# Side-chain preferences of a nanobody against a C_GCAxxG_C_C family protein

The target is a C_GCAxxG_C_C family protein from Desulfovibrionaceae.

Target sequence: MSCAQALATTYADLVGLREEQAKALASGFGLGMGRKQTCGALTVALMLSGLAGKGDACASLMDAFEKEMGSTQCAFFVDQFGYSRCRDLLRFVSRQLNERAFG

Starting nanobody sequence: DVQLVESGGGLVQAGGSLRLSCAASGFTFRPFAMYWGRQAPGKGREWVSGIRWGGDDTAYASSVKGRFTISRDNAKNTLYLQMNNLKPEDTALYYCVKPRRIVLFIEDVDLDDAYWGQGTQVTVSS

Folding the sequences together gives this model.
Amino acid sequence: MSCAQALATTYADLVGLREEQAKALASGFGLGMGRKQTCGALTVALMLSGLAGKGDACASLMDAFEKEMGSTQCAFFVDQFGYSRCRDLLRFVSRQLNERAFG
Amino acid sequence: DVQLVESGGGLVQAGGSLRLSCAASGFTFRPFAMYWGRQAPGKGREWVSGIRWGGDDTAYASSVKGRFTISRDNAKNTLYLQMNNLKPEDTALYYCVKPRRIVLFIEDVDLDDAYWGQGTQVTVSS
């Protein structure tokens, strides 16, 4: 299960998704949508925020992620660090979700 | 309101077994990592074990590893601790613990900023 899917399935109940729906929705966002573009964890965080009624904070979350992690793009992390930053990215995103949408 | 109700404690001879249960209510159970903690007489609270939402990732204090097994039933909103080969040192009040926030990794919990139940007493005699 990809990082994007792990994040989506963890929060699924809070946004009215079944686990299998969350896995399916997140399946296309691994490895920056397969092209090392926007980090899948970040993309899924935006989707979860939208389902929680907090989608208007998209730019703020993108800005916070870039400021703290250095980039929104998967290539930045993978090309320099491989997958060693994945847990840190997930931790940051989960914290942002908790603060911004899930109390 | 968050409610955590532990049960299954009791008096048992050393070498014996007990199974603790924690009935959780007042929150959406599945996304939270859940924990057991304990407090021995005259000592501070210590964590015992933790488990992620899917049951696939578990952690144990070194003093109980191999003897205790944490599990959960998300359909019943229930957390369990199977305690085998009990020792007098395991005598304590055992608590079900819910983190204040969702954490993706068991080690990221702040047990000082968490909900603790009332506890169930486990007493292990020689």

All structures, and the effects of all mutations, are computed predictions rather than measurements.

1. Of the starting nanobody and its Ile102Ser/Leu104Ser variant, the better predicted binder is the starting nanobody, by far. In its CDR3 loop, Ile102 rests against target Tyr11 and makes a backbone hydrogen bond to Asn98, while Leu104 lies among target Leu7, Thr10, Leu90 and Ser94. The variant cannot be placed reliably, probably because small polar serines supply too little nonpolar surface.

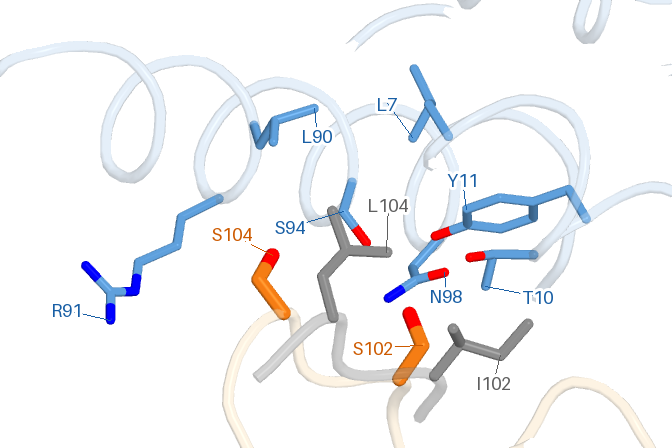
Ile102Ser and Leu104Ser are overlaid on the earlier pose near target Leu7, Tyr11 and Leu90, with old side chains gray, new ones orange and target residues blue. In every panel, a dashed line is a polar contact in that particular model; the text counts only contacts that most of the models share.

2. The model predicts that Trp53Leu, in CDR2, strengthens the interface. Tryptophan contacts target Thr9, Thr10 and Glu19 and hydrogen-bonds to Thr10, whereas leucine only leans on Thr10. Elsewhere, binder Pro31 gains contact with target Asp13, and binder Arg101 stops packing against target Gly103. The contacts do not readily explain the gain, though a smaller residue may let the loops settle better. This design becomes the running best.

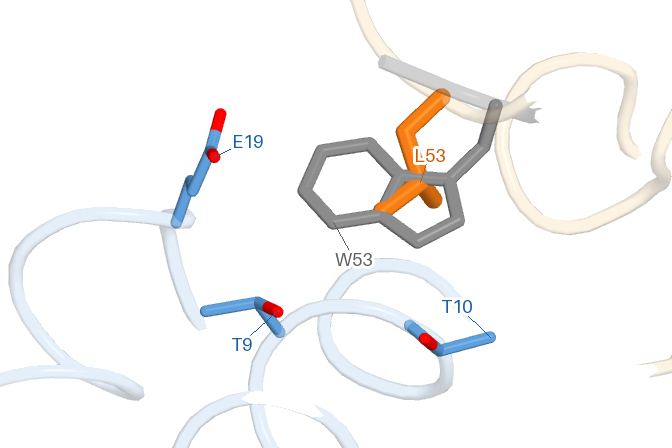
Trp53Leu is shown with target Thr9, Thr10 and Glu19.

3. With Arg30Leu and Ile102Tyr introduced, predicted affinity falls sharply, and no dependable pose emerges. In the running best, Arg30 of CDR1 forms a salt bridge with target Asp13 and a hydrogen bond to the Thr9 backbone. A leucine side chain can do neither, and tyrosine may be too bulky beside target Tyr11. Either mutation could be responsible.

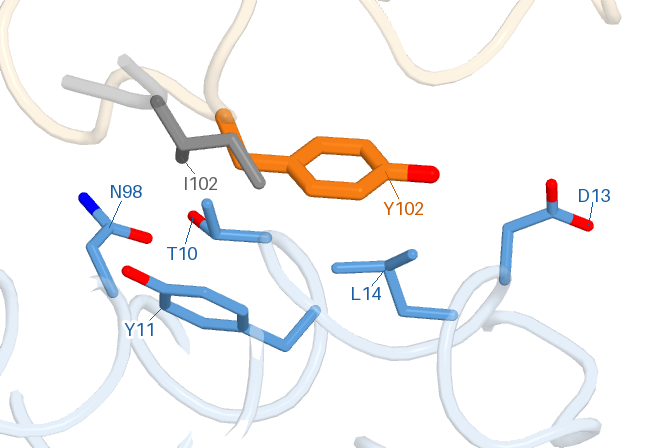
Ile102Tyr is shown with target Tyr11, Leu14 and Asn98.

4. Between the running best and the Leu53Val/Ile102Ser variant, the prediction strongly favors the running best. The mutations shorten the side chains that meet target Thr10 and Tyr11, respectively, and the variant's placement is uncertain. Serine at binder position 102 has now accompanied two large losses, suggesting a need for nonpolar contact there, although neither design isolates it.

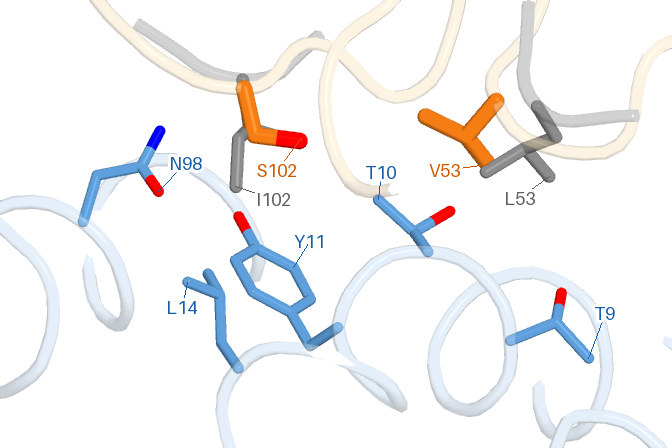
Leu53Val and Ile102Ser are shown with target Thr10, Tyr11 and Asn98.

5. According to the model, Thr28Ile with Leu53Val weakens the interface. Binder residue 28, in CDR1, lies against target Leu14 as either threonine or isoleucine. Val53, however, only grazes target Thr10, which leucine reaches well, so the shorter CDR2 side chain is the likelier cause. The pair is not kept.

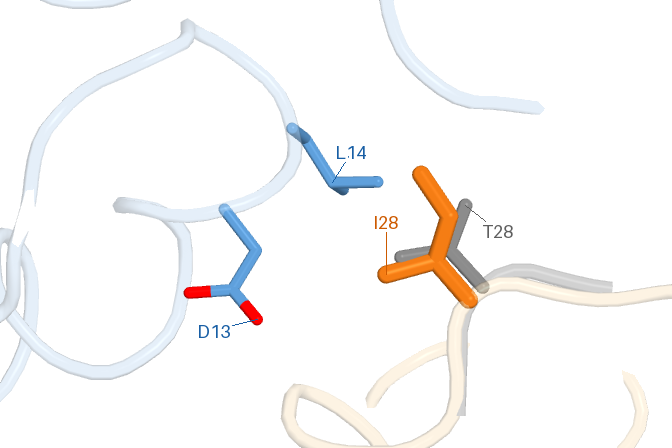
Thr28Ile is shown with target Asp13 and Leu14.

6. With Leu53Tyr and Ile102Tyr in place, expected affinity drops steeply. Aromatic rings replace the aliphatic side chains that touch target Thr10 and Tyr11, and the model finds no convincing arrangement. Because binder position 53 accommodates tryptophan in the starting design, crowding at position 102 is the more plausible explanation.

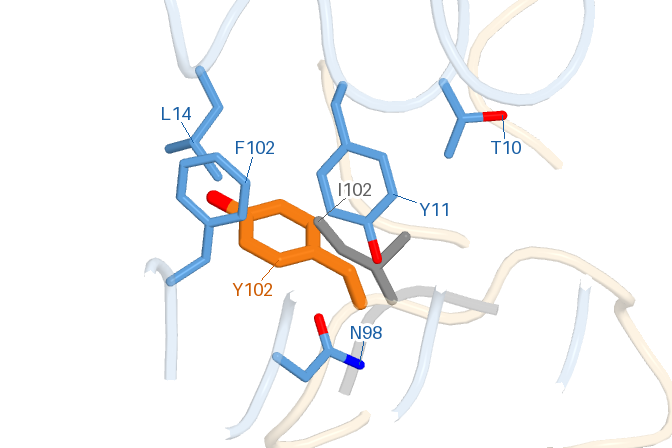
Binder Ile102Tyr is shown with target Tyr11, Leu14, Asn98 and Phe102.

7. Of the running best and the Arg30Tyr/Leu53Phe/Leu104Phe variant, the better modelled binder is the running best, by a wide margin. The variant gives up the charge that pairs with target Asp13 and brings rigid rings to the sites at Thr10 and between Leu7 and Leu90. Without a reliable pose, lost charge pairing cannot be distinguished from poor fit.

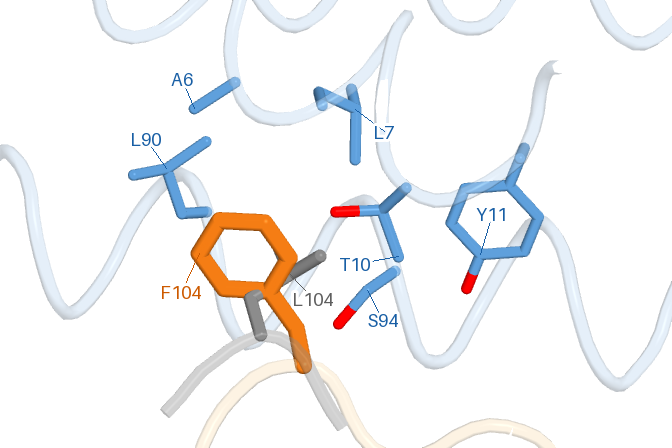
Leu104Phe is shown with target Leu7, Thr10, Leu90 and Ser94.

8. The model indicates that Thr28Ile with Leu104Ile strengthens the interface. Binder Ile104 keeps leucine's contacts with target Leu7, Thr10, Leu90 and Ser94 and adds Arg91. Binder Ile28 stays against target Leu14, which Ile102 of CDR3 now also reaches. Better nonpolar packing at either site could account for the gain, and both mutations join Leu53 in the running best.

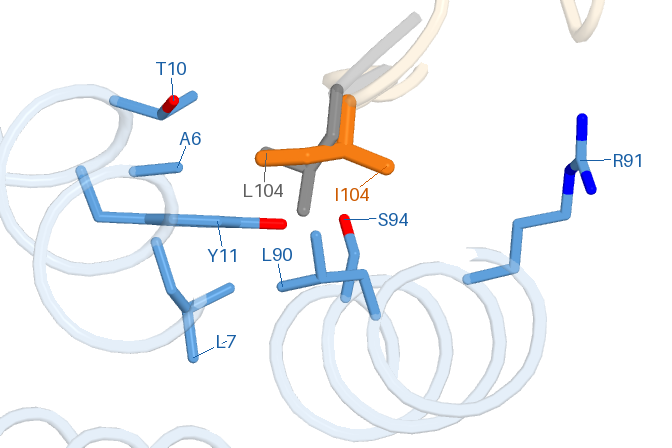
Leu104Ile is shown with target Leu7, Thr10, Leu90, Arg91 and Ser94.

9. When Pro31Gln, Ile104His and Phe105Tyr are introduced, predicted affinity falls greatly. In the running best, Pro31 sits against target Asp13 and Leu14, Ile104 reaches Leu7 and Leu90, and Phe105 lies on Arg87, Leu90 and Arg91. Each replacement brings a polar group into a packing contact, which may be why the variant has no well-defined position on the target.

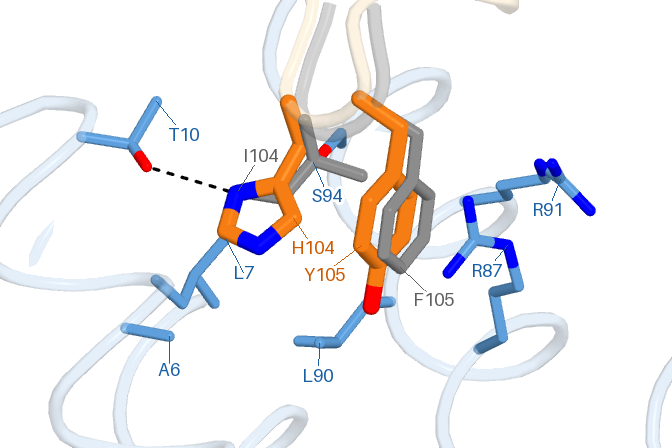
Ile104His and Phe105Tyr are shown with target Leu7, Arg87, Leu90 and Arg91.

10. Between the running best and the Ile102Phe variant, the running best is predicted to bind far better. Isoleucine fits against target Tyr11 and Leu14 while its backbone bonds to Asn98, but phenylalanine alone is enough to leave the pose unresolved. Hydrophobicity thus appears insufficient here: as the tyrosine designs also suggest, the site seems to lack room for a ring.

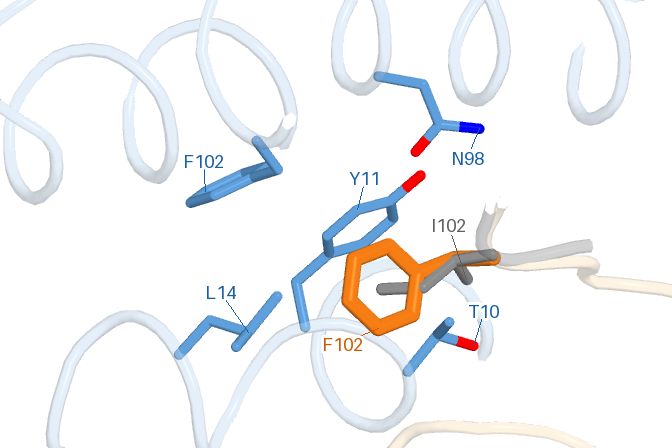
Binder Ile102Phe is shown with target Tyr11, Leu14, Asn98 and Phe102.

11. In the model, Ile104Arg, Phe105Arg and Asp108Phe together weaken the interface severely, leaving no trustworthy pose. Two nonpolar contacts with target Leu90 give way to positive charges near Arg87 and Arg91, and the binder loses the Asp108 carboxylate that pairs with target Arg91. Repulsion and lost packing probably both contribute.

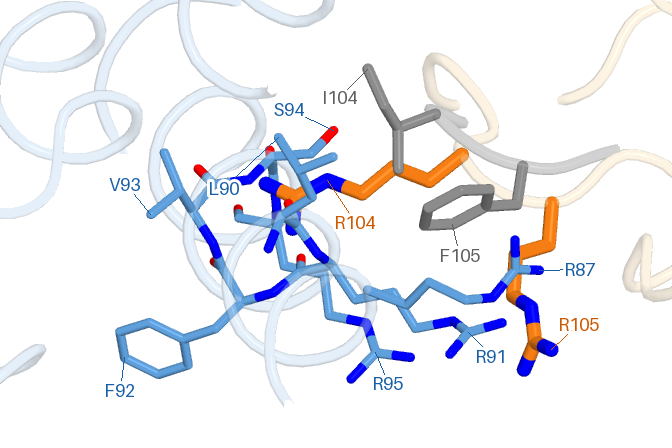
Ile104Arg and Phe105Arg are overlaid on the earlier pose near target Arg87, Leu90 and Arg91.

12. With Gly54Ser introduced in CDR2, computed affinity holds about steady. Glycine makes no consistent contact with the target, and serine merely brushes its Glu19. The position seems peripheral enough to accept a small side chain without benefiting from it, and the running best retains glycine.

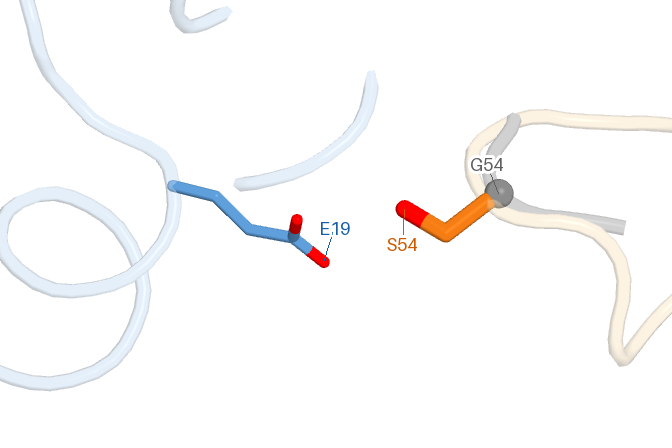
Gly54Ser is shown with target Glu19.

13. Of the running best and the Arg30Lys/Ile104Leu/Glu107Phe variant, the stronger predicted binder is by far the running best. Binder Lys30 still touches target Asp13, but its salt bridge shifts to Glu19 and the bond to the Thr9 backbone disappears. Leu104 loses contact with target Arg91. Phe107 finds no stable partner, whereas glutamate bridges target Arg87 and Arg91. Since earlier designs tolerate Leu104, the lost polar interactions probably matter most.

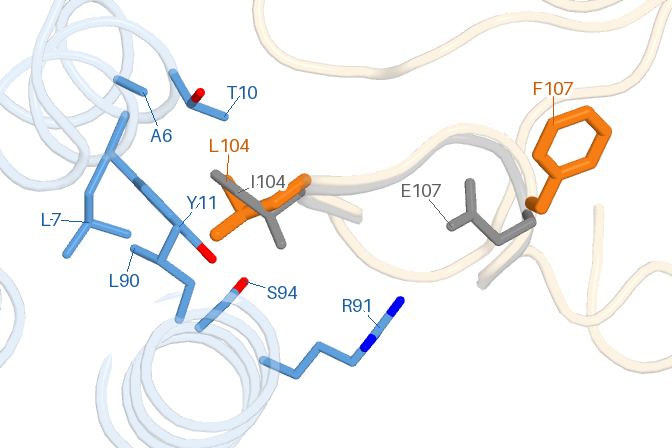
Ile104Leu and Glu107Phe are shown with target Leu7, Leu90, Arg91 and Ser94.

14. The model predicts that Ile28Asp, Pro31Asn and Leu53Ser greatly weaken the interface, and it cannot place the variant with confidence. The binder residues covering target Leu14, Asp13 and Thr10 all become polar, and the new aspartate may also be repelled by Asp13. This patch appears to prefer nonpolar partners, though the individual effects are unknown.

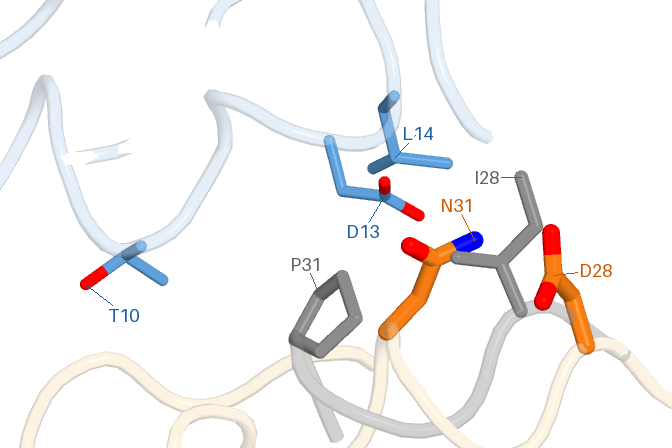
Ile28Asp and Pro31Asn are shown with target Thr10, Asp13 and Leu14.

15. With Arg30Lys and Ile104Val introduced, expected affinity falls. Lysine again exchanges arginine's salt bridge to target Asp13 and hydrogen bond to Thr9 for a salt bridge to Glu19. Valine keeps target Leu90 and Ser94 but no longer reaches Leu7, Thr10 or Arg91. Both mutations preserve chemical class, so side-chain length and shape seem to matter as well.

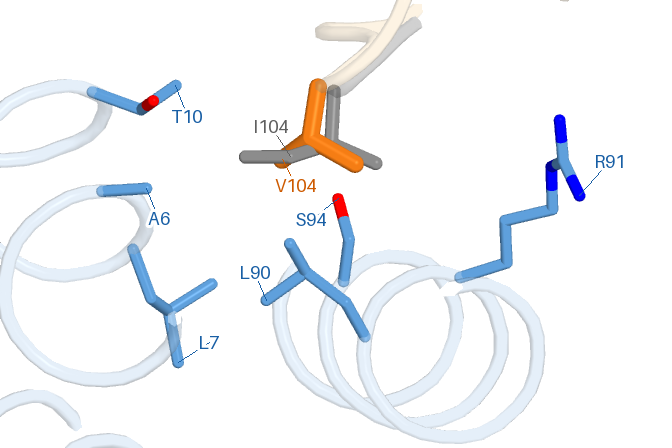
Ile104Val is shown with target Leu7, Thr10, Leu90 and Ser94.

16. Between the running best and the Phe105Asp variant, the prediction heavily favors the running best. Aspartate forms salt bridges with target Arg87 and Arg91 but loses the ring's contact with Leu90. Binder Asp108 gains a bridge to target Arg95, while Glu107 loses its bridge to target Arg91 and Ile28 parts from target Leu14. Extra charge pairs apparently cannot replace aromatic packing, and may compete with existing ones.

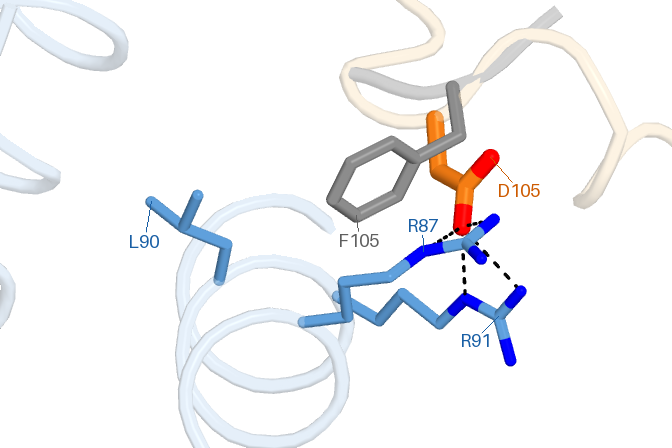
Phe105Asp is shown with target Arg87, Leu90 and Arg91.

17. According to the model, Gly55Asp, Ile102Val and Ile104Met together strengthen the interface. The long, flexible methionine retains target Leu7, Thr10 and Leu90 and reaches Ala6, giving up Arg91 and Ser94. Valine keeps target Tyr11 and the backbone bond to Asn98 but loses Leu14. Binder residue 55, in CDR2, has no lasting contact before or after. Methionine's reach is a plausible cause, though not an isolated one, and all three mutations are carried forward.

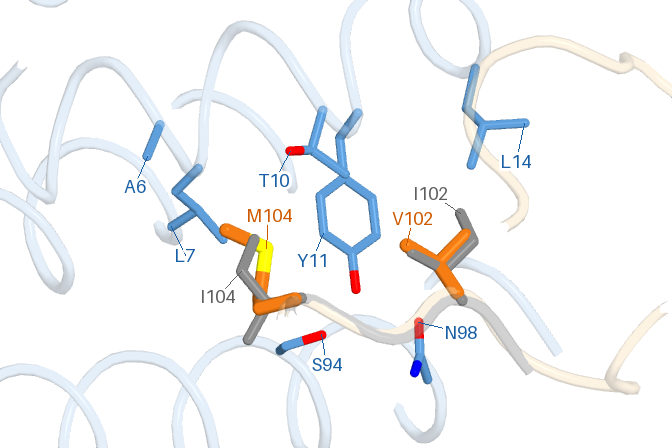
Ile102Val and Ile104Met are shown with target Ala6, Leu7, Thr10, Tyr11 and Asn98.

18. With Met104Asp introduced, predicted affinity falls sharply and the pose becomes uncertain. A short, charged side chain replaces the one lying among target Ala6, Leu7, Thr10 and Leu90. Stripping water from a carboxylate to bury it in such largely nonpolar surroundings is likely to be costly.

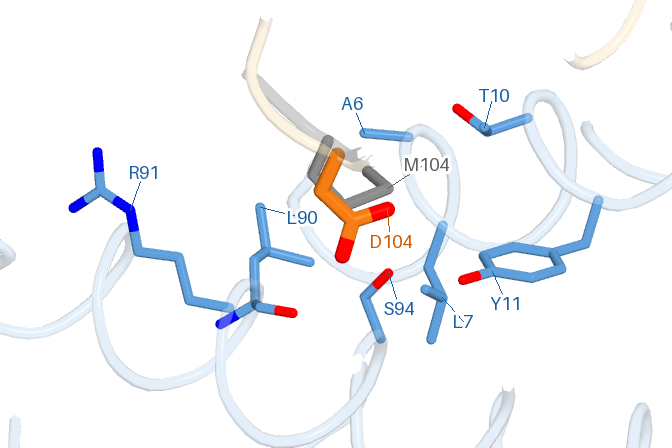
Met104Asp is overlaid on the earlier pose near target Ala6, Leu7, Thr10 and Leu90.

19. Of the running best and the Met104Val variant, the better predicted binder is the running best. Valine touches target Leu90 and Ser94 but loses Ala6, Leu7 and Thr10, and a new contact between binder Arg30 and target Glu19 does not compensate. As in design 15, valine seems too short to span the two helices.

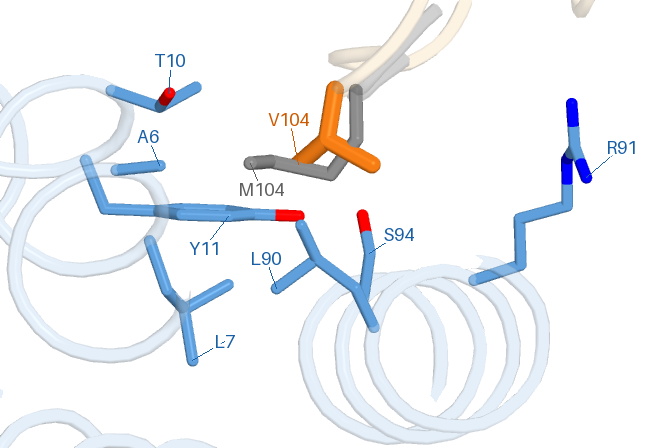
Met104Val is shown with target Ala6, Leu7, Thr10, Leu90 and Ser94.

The best overall is design 17, which differs from the start by Thr28Ile, Trp53Leu, Gly55Asp, Ile102Val and Leu104Met. It is predicted to bind far better than the starting nanobody, and its interface is modelled with confidence.

Final sequence: DVQLVESGGGLVQAGGSLRLSCAASGFIFRPFAMYWGRQAPGKGREWVSGIRLGDDDTAYASSVKGRFTISRDNAKNTLYLQMNNLKPEDTALYYCVKPRRVVMFIEDVDLDDAYWGQGTQVTVSS

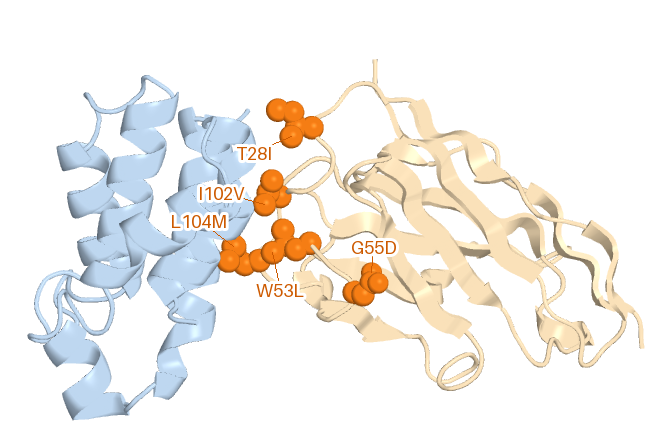
The final complex is shown with the target pale blue, the binder pale orange and the side chains that differ from the start as orange spheres.

The predictions favor a binder whose CDR3 lays well-fitted nonpolar side chains across the target's helices. Position 104 does best with an aliphatic or methionine side chain that reaches both target Leu7 and Leu90. Position 102 suits valine or isoleucine against target Tyr11, with its backbone bonded to Asn98, and position 105 suits phenylalanine against target Arg87, Leu90 and Arg91. In the other loops, Ile28 and Pro31 cover target Asp13 and Leu14, and leucine is preferred to tryptophan at position 53, beside target Thr10.

Around this core, the favored designs keep complementary charges: binder Arg30 pairs with target Asp13 and, in the final model, Glu19, while binder Glu107 and Asp108 engage the target's Arg87 and Arg91 patch. Binder Arg52 adds a hydrogen bond to target Thr10, and Arg101 bonds to the target backbone at Asn98 and Gly103. Single mutations argue against an aromatic ring at 102, a short or acidic residue at 104, and exchanging the ring at 105 for an acid. Combined mutations argue, less directly, against replacing Arg30, removing the CDR3 acids at 107 and 108, or making the packing positions polar.